Nanobody variants against PaREP2b

Target, PaREP2b from Pyrobaculum: MSVIDPRDKHRFGEDATSLIYSHASATAKKHGVELVVESDYLRINGFEARRRDGVIEVDGITAEIDDEQWEAFITLALNHFVNTQQPPRGEALRQILFAIGATPRE

Starting nanobody (VHH): QVQLVESGGGVVQPGRSLRLSCAASGFTYDNYSMGWYRQAPGKQRELVASIFGDSAKTNYADSVKGRFTISRDNSKNTMYLQMNSLKPEDTAVYYCAKWVFGFSIPLEYYWGQGTQVTVSS

In silico complex, binder last:
């Protein structure tokens, strides 16, 4: 079964963005994870991340992230939670931000 | 299978430049995220640089900012690390890495064999 890369939206336009959100919702349901996804807000069970004016902030760590990076962040944050049963905080957050090309600030 | 092969390492004097290459194979779609790690003797492997997305967003470790430049050529499935103004502290084995993003779980990391960079008089 092919895996849809969420960063392929530039090849598929807004259809890829819609597929990202639909797939994340399905994955969360399959694994019994409560998920809320909006254009600037993410919640995975008790973990929350909000983007304001292109800046995400979690536990005092900030990073500038655009729409492409935000969608990748949603995917990686959910994947981390499903694999580890832990929110992407601290070092896990820094690794996710690094992988999507964002610079964490503290 | 995904294979990553690094090349371009060597022995150079301080202040000189090297360009590392990472040839990737075994993919069926574009890869948005790749990066370089390095490991000096007796030290932990550390993140050096990453490149992400169609816009080629980059991130660098503070110790290499302004001196190193990551880039890629998707037509050749090759990532590069241009290393300028090399210092003895840059001596390490350099590894390329690839993060496979998607809705597949778990997230997968792939590593090359490494290429040695030695900066000494």
């Amino acid at each position: 079964m092919s895996v849809i890369d969420p960063r392929d939206k530039h090849r598929f336009g807004e259809d890829a963005t819609s597929l990202i959100y639909s797939h994340a919702s399905a994955t969360a349901k399959k694994h019994g994870v409560e998920l809320v996804v909006e254009s600037d807000y993410l919640r995975i069970n008790g973990f929350e991340a909000r983007r304001r004016d292109g800046v995400i902030e979690v536990d005092g760590i900030t990073a500038e992230i655009d729409d492409e990076q935000w969608e990748a962040f949603i995917t990686l944050a959910l994947n981390h939670f499903v694999n580890t049963q832990q929110p992407p905080r601290g070092e896990a957050l820094r690794q996710i931000l690094f992988a999507i090309g964002a610079t964490p600030r503290e | 299978q995904v294979q990553l092969v690094e090349s371009g390492g060597g022995v150079v004097q301080p202040g000189r430049s090297l360009r590392l290459s990472c040839a990737a194979s075994g993919f069926t779609y574009d890869n948005y995220s790749m990066g370089w790690y390095r490991q000096a003797p007796g030290k932990q492997r550390e993140l050096v640089a990453s490149i992400f997305g169609d816009s080629a967003k980059t991130n660098y470790a503070d110790s290499v900012k302004g001196r190193f430049t990551i880039s890629r050529d998707n037509s050749k499935n090759t990532m590069y690390l241009q290393m300028n103004s090399l210092k003895p502290e840059d001596t390490a084995v350099y590894y390329c890495a690839k993060w496979v993003f998607g809705f597949s779980i778990p997230l997968e990391y792939y590593w090359g064999q490494g290429t040695q960079v030695t900066v000494s008089s």

The site spans several target helices and adjoining loops. At the start, the binder's CDR1 lies against target D5 and R7, CDR2 faces acidic D66 and E68 and the stretch from F98 to T103, and CDR3 covers target I20, H23, L76 and A99. Numbering is sequential along each chain. Structures and binding changes alike are computed, not measured in the lab.

Step 1. Carrying Y32N/D54S, the binder forms a stronger predicted interaction than the start and becomes the current lead. Binder S54 keeps the backbone hydrogen bond to target E68 and replaces a like-charge approach with a side-chain bond, while N32 gives up tyrosine's contact with target R7. The pose shifts. Relief of repulsion is a plausible cause, though neither change is tested alone.

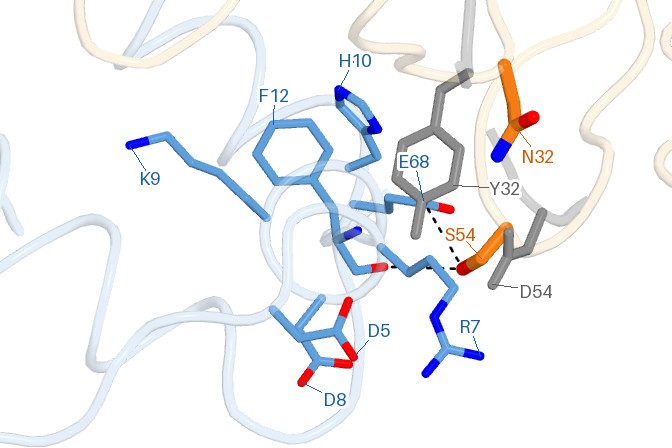
Y32N/D54S, with old side chains gray, new ones orange and target residues, including R7 and E68, blue. Here and below, any dashes link polar atoms that lie close in one sampled model; some don't hold up in repeat predictions, and the text doesn't count them.

Step 2. As a variant of the current lead, F103L/L107F is a weaker predicted binder. In a shifted pose, binder L103 still meets target I20 and H23 but loses the backbone bond to N79. Binder F107 keeps target L76 and loses Q95, I96 and A99, so the ring may fit less well than leucine.

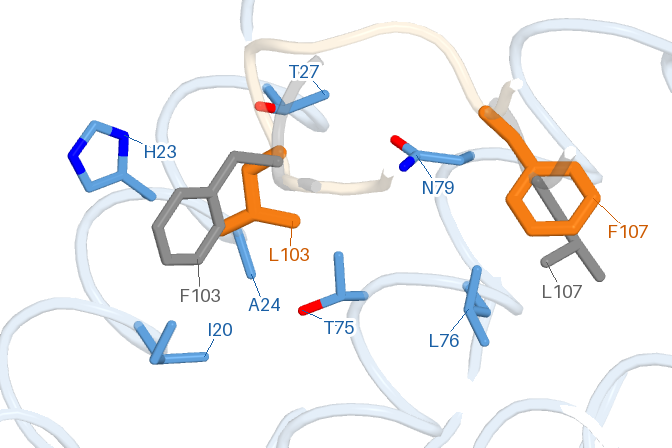
F103L/L107F with target I20, H23, L76 and N79.

Step 3. The thing to know about F103S is that it weakens the modelled interaction. Serine only grazes target H23, the contact with target I20 and backbone bond to N79 disappear, and the binder moves. A small polar side chain probably cannot cover this partly hydrophobic patch.

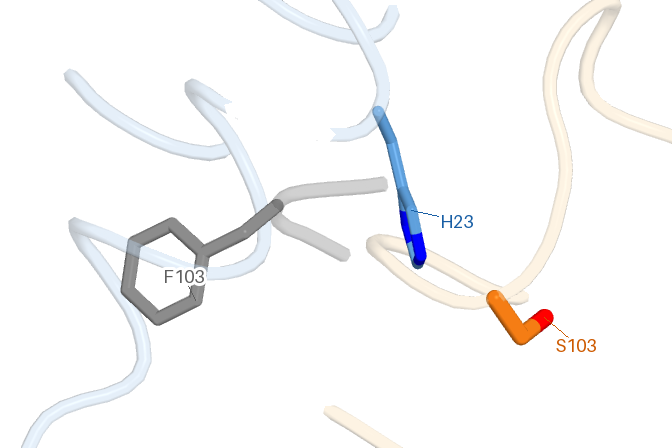
F103S beside target H23, with the old binder laid onto the new pose.

Step 4. Introduced into the current lead, S55N/K57L produces a large loss in predicted binding. In the lead, S55 hydrogen-bonds to target E68 and K57 rests against target Q69; the variant has no reliable placement. Losing a positive charge beside an acidic surface may be the cost.

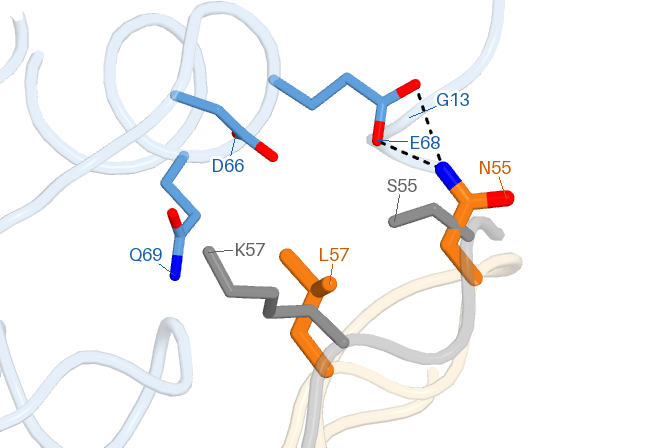
S55N/K57L with target D66, E68 and Q69.

Step 5. F101T is predicted to leave this binder far less able to bind. The lead's ring sits against target A72, L76 and A99, whereas the variant cannot be placed with confidence. Threonine is probably too short and polar to span these nonpolar side chains.

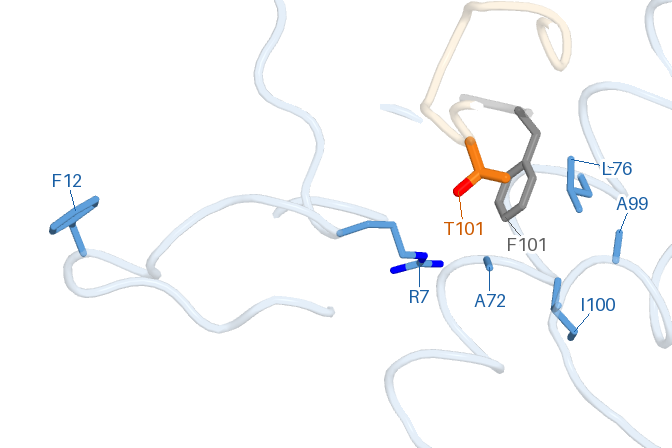
F101T with target F12, A72, L76 and A99.

Step 6. With N31S/W99R, the binder is expected to bind far less readily. In the lead, N31 has no lasting contact and W99 lies on target F98 and A99. No dependable pose emerges for the variant. A charge on that nonpolar patch is the likelier culprit, though the changes are not separated.

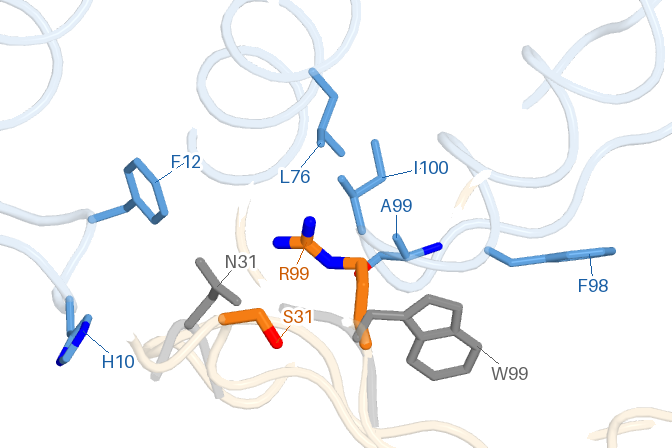
N31S/W99R laid onto the earlier design's pose, with target F12, F98 and A99.

Step 7. Carrying N59Y/Y109I, the binder forms a stronger predicted interaction, and both changes are kept. Binder Y59 trades a hydrogen bond to target T103 for packing against F98, A102, T103 and P104, while binder I109 only brushes target Q95, as tyrosine does. Binder Y29, F103 and I105 also gain contact with target D8. The benefit cannot be assigned to either change alone.

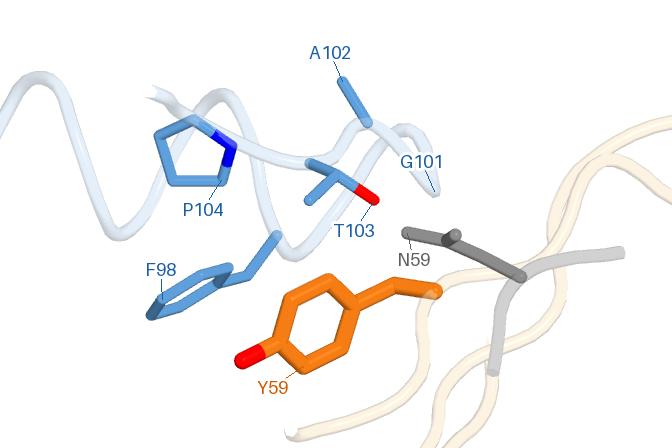
N59Y with target F98 and G101 through P104.

Step 8. As a variant of the current lead, S55N is a stronger predicted binder and is carried forward. Asparagine keeps the hydrogen bond to target D66 and drops those to E68, so the contacts do not explain the gain. The result points to K57L, or the pairing, as the problem in step 4.

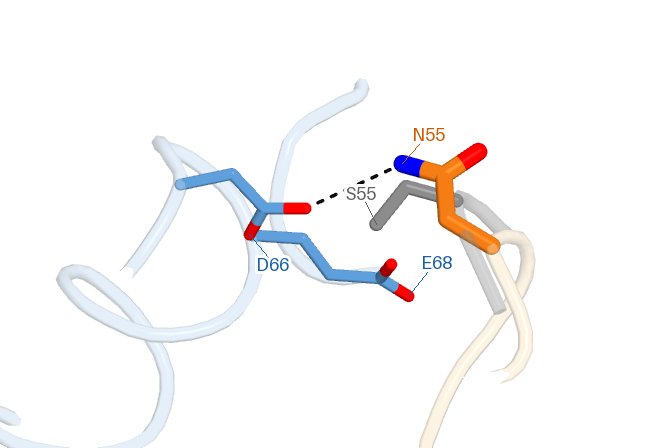
S55N with target D66 and E68.

Step 9. S54N/G102H leaves the modelled interaction about where it is, and the lead stands. Binder N54 keeps only the backbone bond to target E68. Binder H102 loses glycine's backbone bond to target N79 and just skims T75 and N79. Some contacts with target D8 go too, perhaps offset by a new backbone bond from binder N55 to target E68.

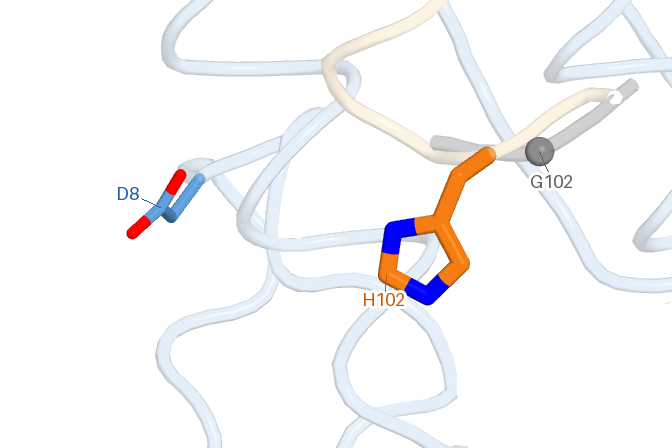
G102H with target D8.

Step 10. Introduced into the current lead, G53H/S54K produces a large loss in computed binding. Binder H53 loses glycine's light touch on target E68. Binder K54 swaps hydrogen bonds to target E68 for packing there and a salt bridge to E71. The pose shifts, suggesting that the added bulk displaces CDR2 despite the favorable charge.

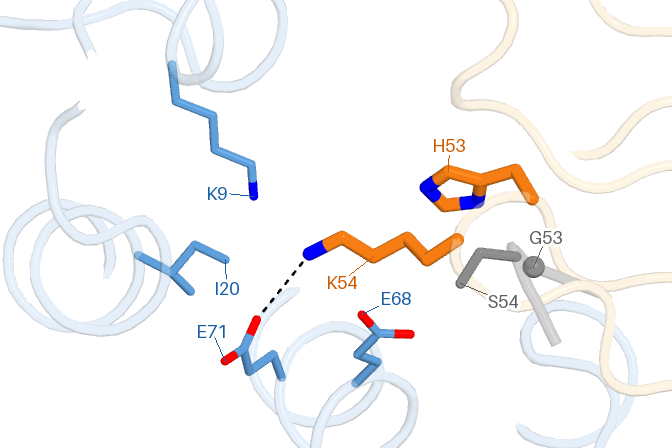
G53H/S54K with target E68 and E71.

Step 11. T58P/G102L is predicted to leave the binder much less able to bind. In the lead, T58 lightly touches target G101 and T103, and binder G102 bonds through its backbone to target N79. The variant has no trustworthy pose. Proline could distort the CDR2 strand, or leucine could disturb CDR3.

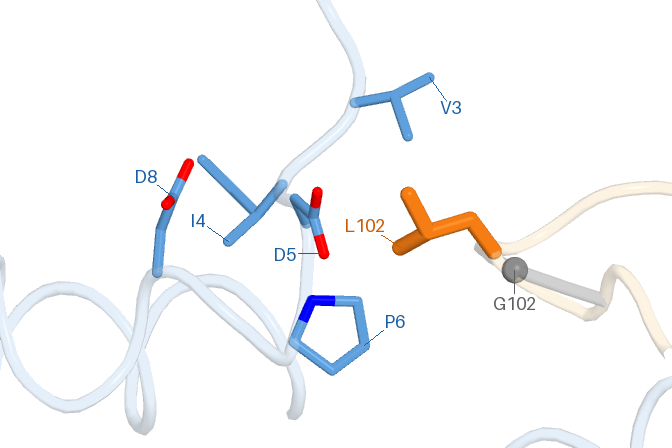
G102L with target V3 through P6 and D8.

Step 12. With F52V/P106S, the binder is expected to bind much less readily. Binder V52 retains target Q69 and I100 but loses E68 and A72. Binder S106 exchanges proline's contact with target N83 for a glancing one with V82, and the pose moves. Lost aromatic coverage and a looser CDR3 are both plausible causes.

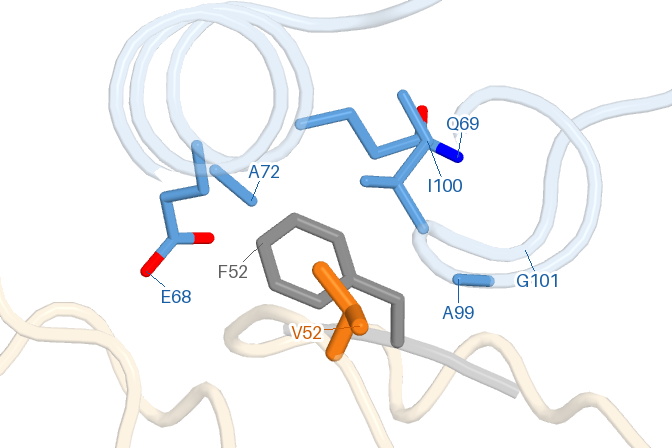
F52V with target E68, Q69, A72 and I100.

Step 13. Carrying Y29D/S50L, the binder forms a far weaker predicted interaction. The lead's Y29 rests on target D8, and its S50 hydrogen-bonds to the backbone of target F98; the variant's placement is uncertain. Aspartate may repel target D8, while leucine adds bulk and lacks the bonding hydroxyl.

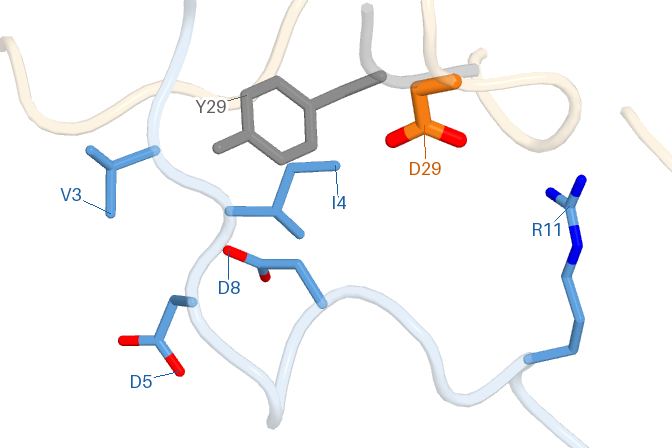
Y29D laid onto the earlier design's pose, with target D5, D8 and R11.

Step 14. As a variant of the current lead, Y59N/V100I is predicted to bind about equally well and is not kept. Binder N59 regains its hydrogen bond to target T103 while losing F98 and P104. Binder position 100 makes no lasting contact with either side chain. Tyrosine at 59 thus seems dispensable here.

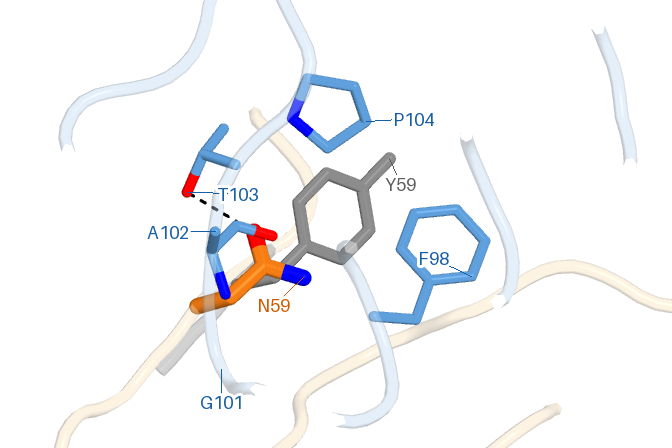
Y59N with target F98 and G101 through P104.

Step 15. The thing to know about Y59K/W99M is that it greatly weakens the modelled interaction. Binder K59 leaves the target loop around T103 to bond with the backbone of E64, while binder M99 still meets target A99. Binder S50, S54 and N55 lose hydrogen bonds, suggesting that one or both changes unseat CDR2.

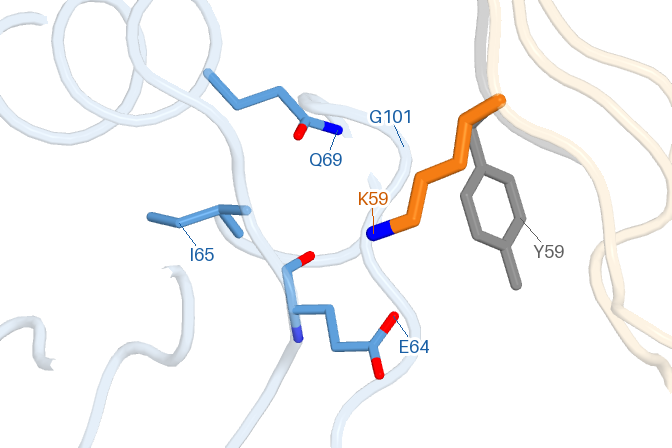
Y59K with target E64, Q69 and G101, the old binder laid onto the new pose.

Step 16. Introduced into the current lead, F103L produces essentially no net change in predicted binding and is not kept. Leucine loses target I20 but retains R7, F12, L19 and H23, along with the backbone bonds to D8 and N79. Hydrophobic bulk appears sufficient, which casts suspicion on L107F in step 2, although the lead there differs.

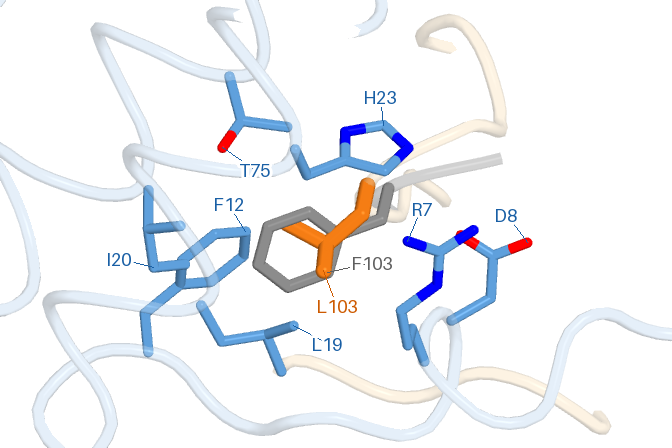
F103L with target R7, F12, L19, I20 and H23.

Step 17. S50G/G102R is predicted to leave the binder far less able to bind. The lead's S50 bonds to the backbone of target F98 and its G102 to target N79; the variant yields no credible pose. Either the missing hydroxyl or the long, charged arginine could be responsible.

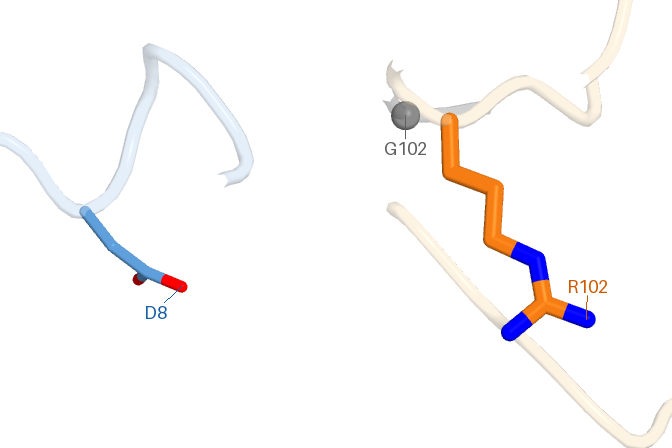
G102R with target D8.

The best design overall comes from step 8. It carries Y32N/D54S/S55N/N59Y/Y109I, has a confidently modelled interface and is predicted to bind far better than the start.

Final sequence: QVQLVESGGGVVQPGRSLRLSCAASGFTYDNNSMGWYRQAPGKQRELVASIFGSNAKTYYADSVKGRFTISRDNSKNTMYLQMNSLKPEDTAVYYCAKWVFGFSIPLEIYWGQGTQVTVSS

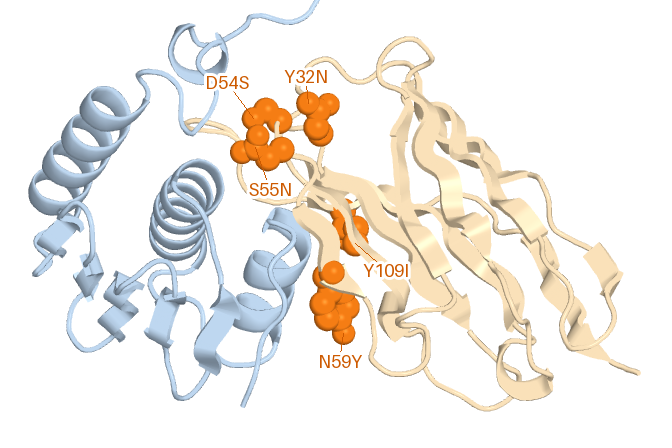
The final complex, with the target pale blue, the binder pale orange and side chains that differ from the start as orange spheres.

The predictions favor a binder with hydrophobic bulk in CDR3. The clearest evidence is for binder F101 against target F12, A72 and L76, and for phenylalanine or leucine at binder 103 against target L19 and H23. Small polar replacements fare worse at both. Paired changes also support keeping binder F52, W99, P106 and L107.

Beside target D66 and E68, the predictions favor compact, neutral, polar residues: serine or asparagine at binder 54 and asparagine at 55, with G53 and K57 retained. Binder S50 suits the backbone of target F98, and either tyrosine or asparagine at binder 59 suits the target loop around T103. Binder 102 appears to accept histidine as well as glycine.

On the less certain evidence of paired changes, the predictions argue against acidic side chains facing target D8 or E68, large residues together at binder 53 and 54, proline at 58, positive charge at 59 or 99, and leucine or arginine at 102.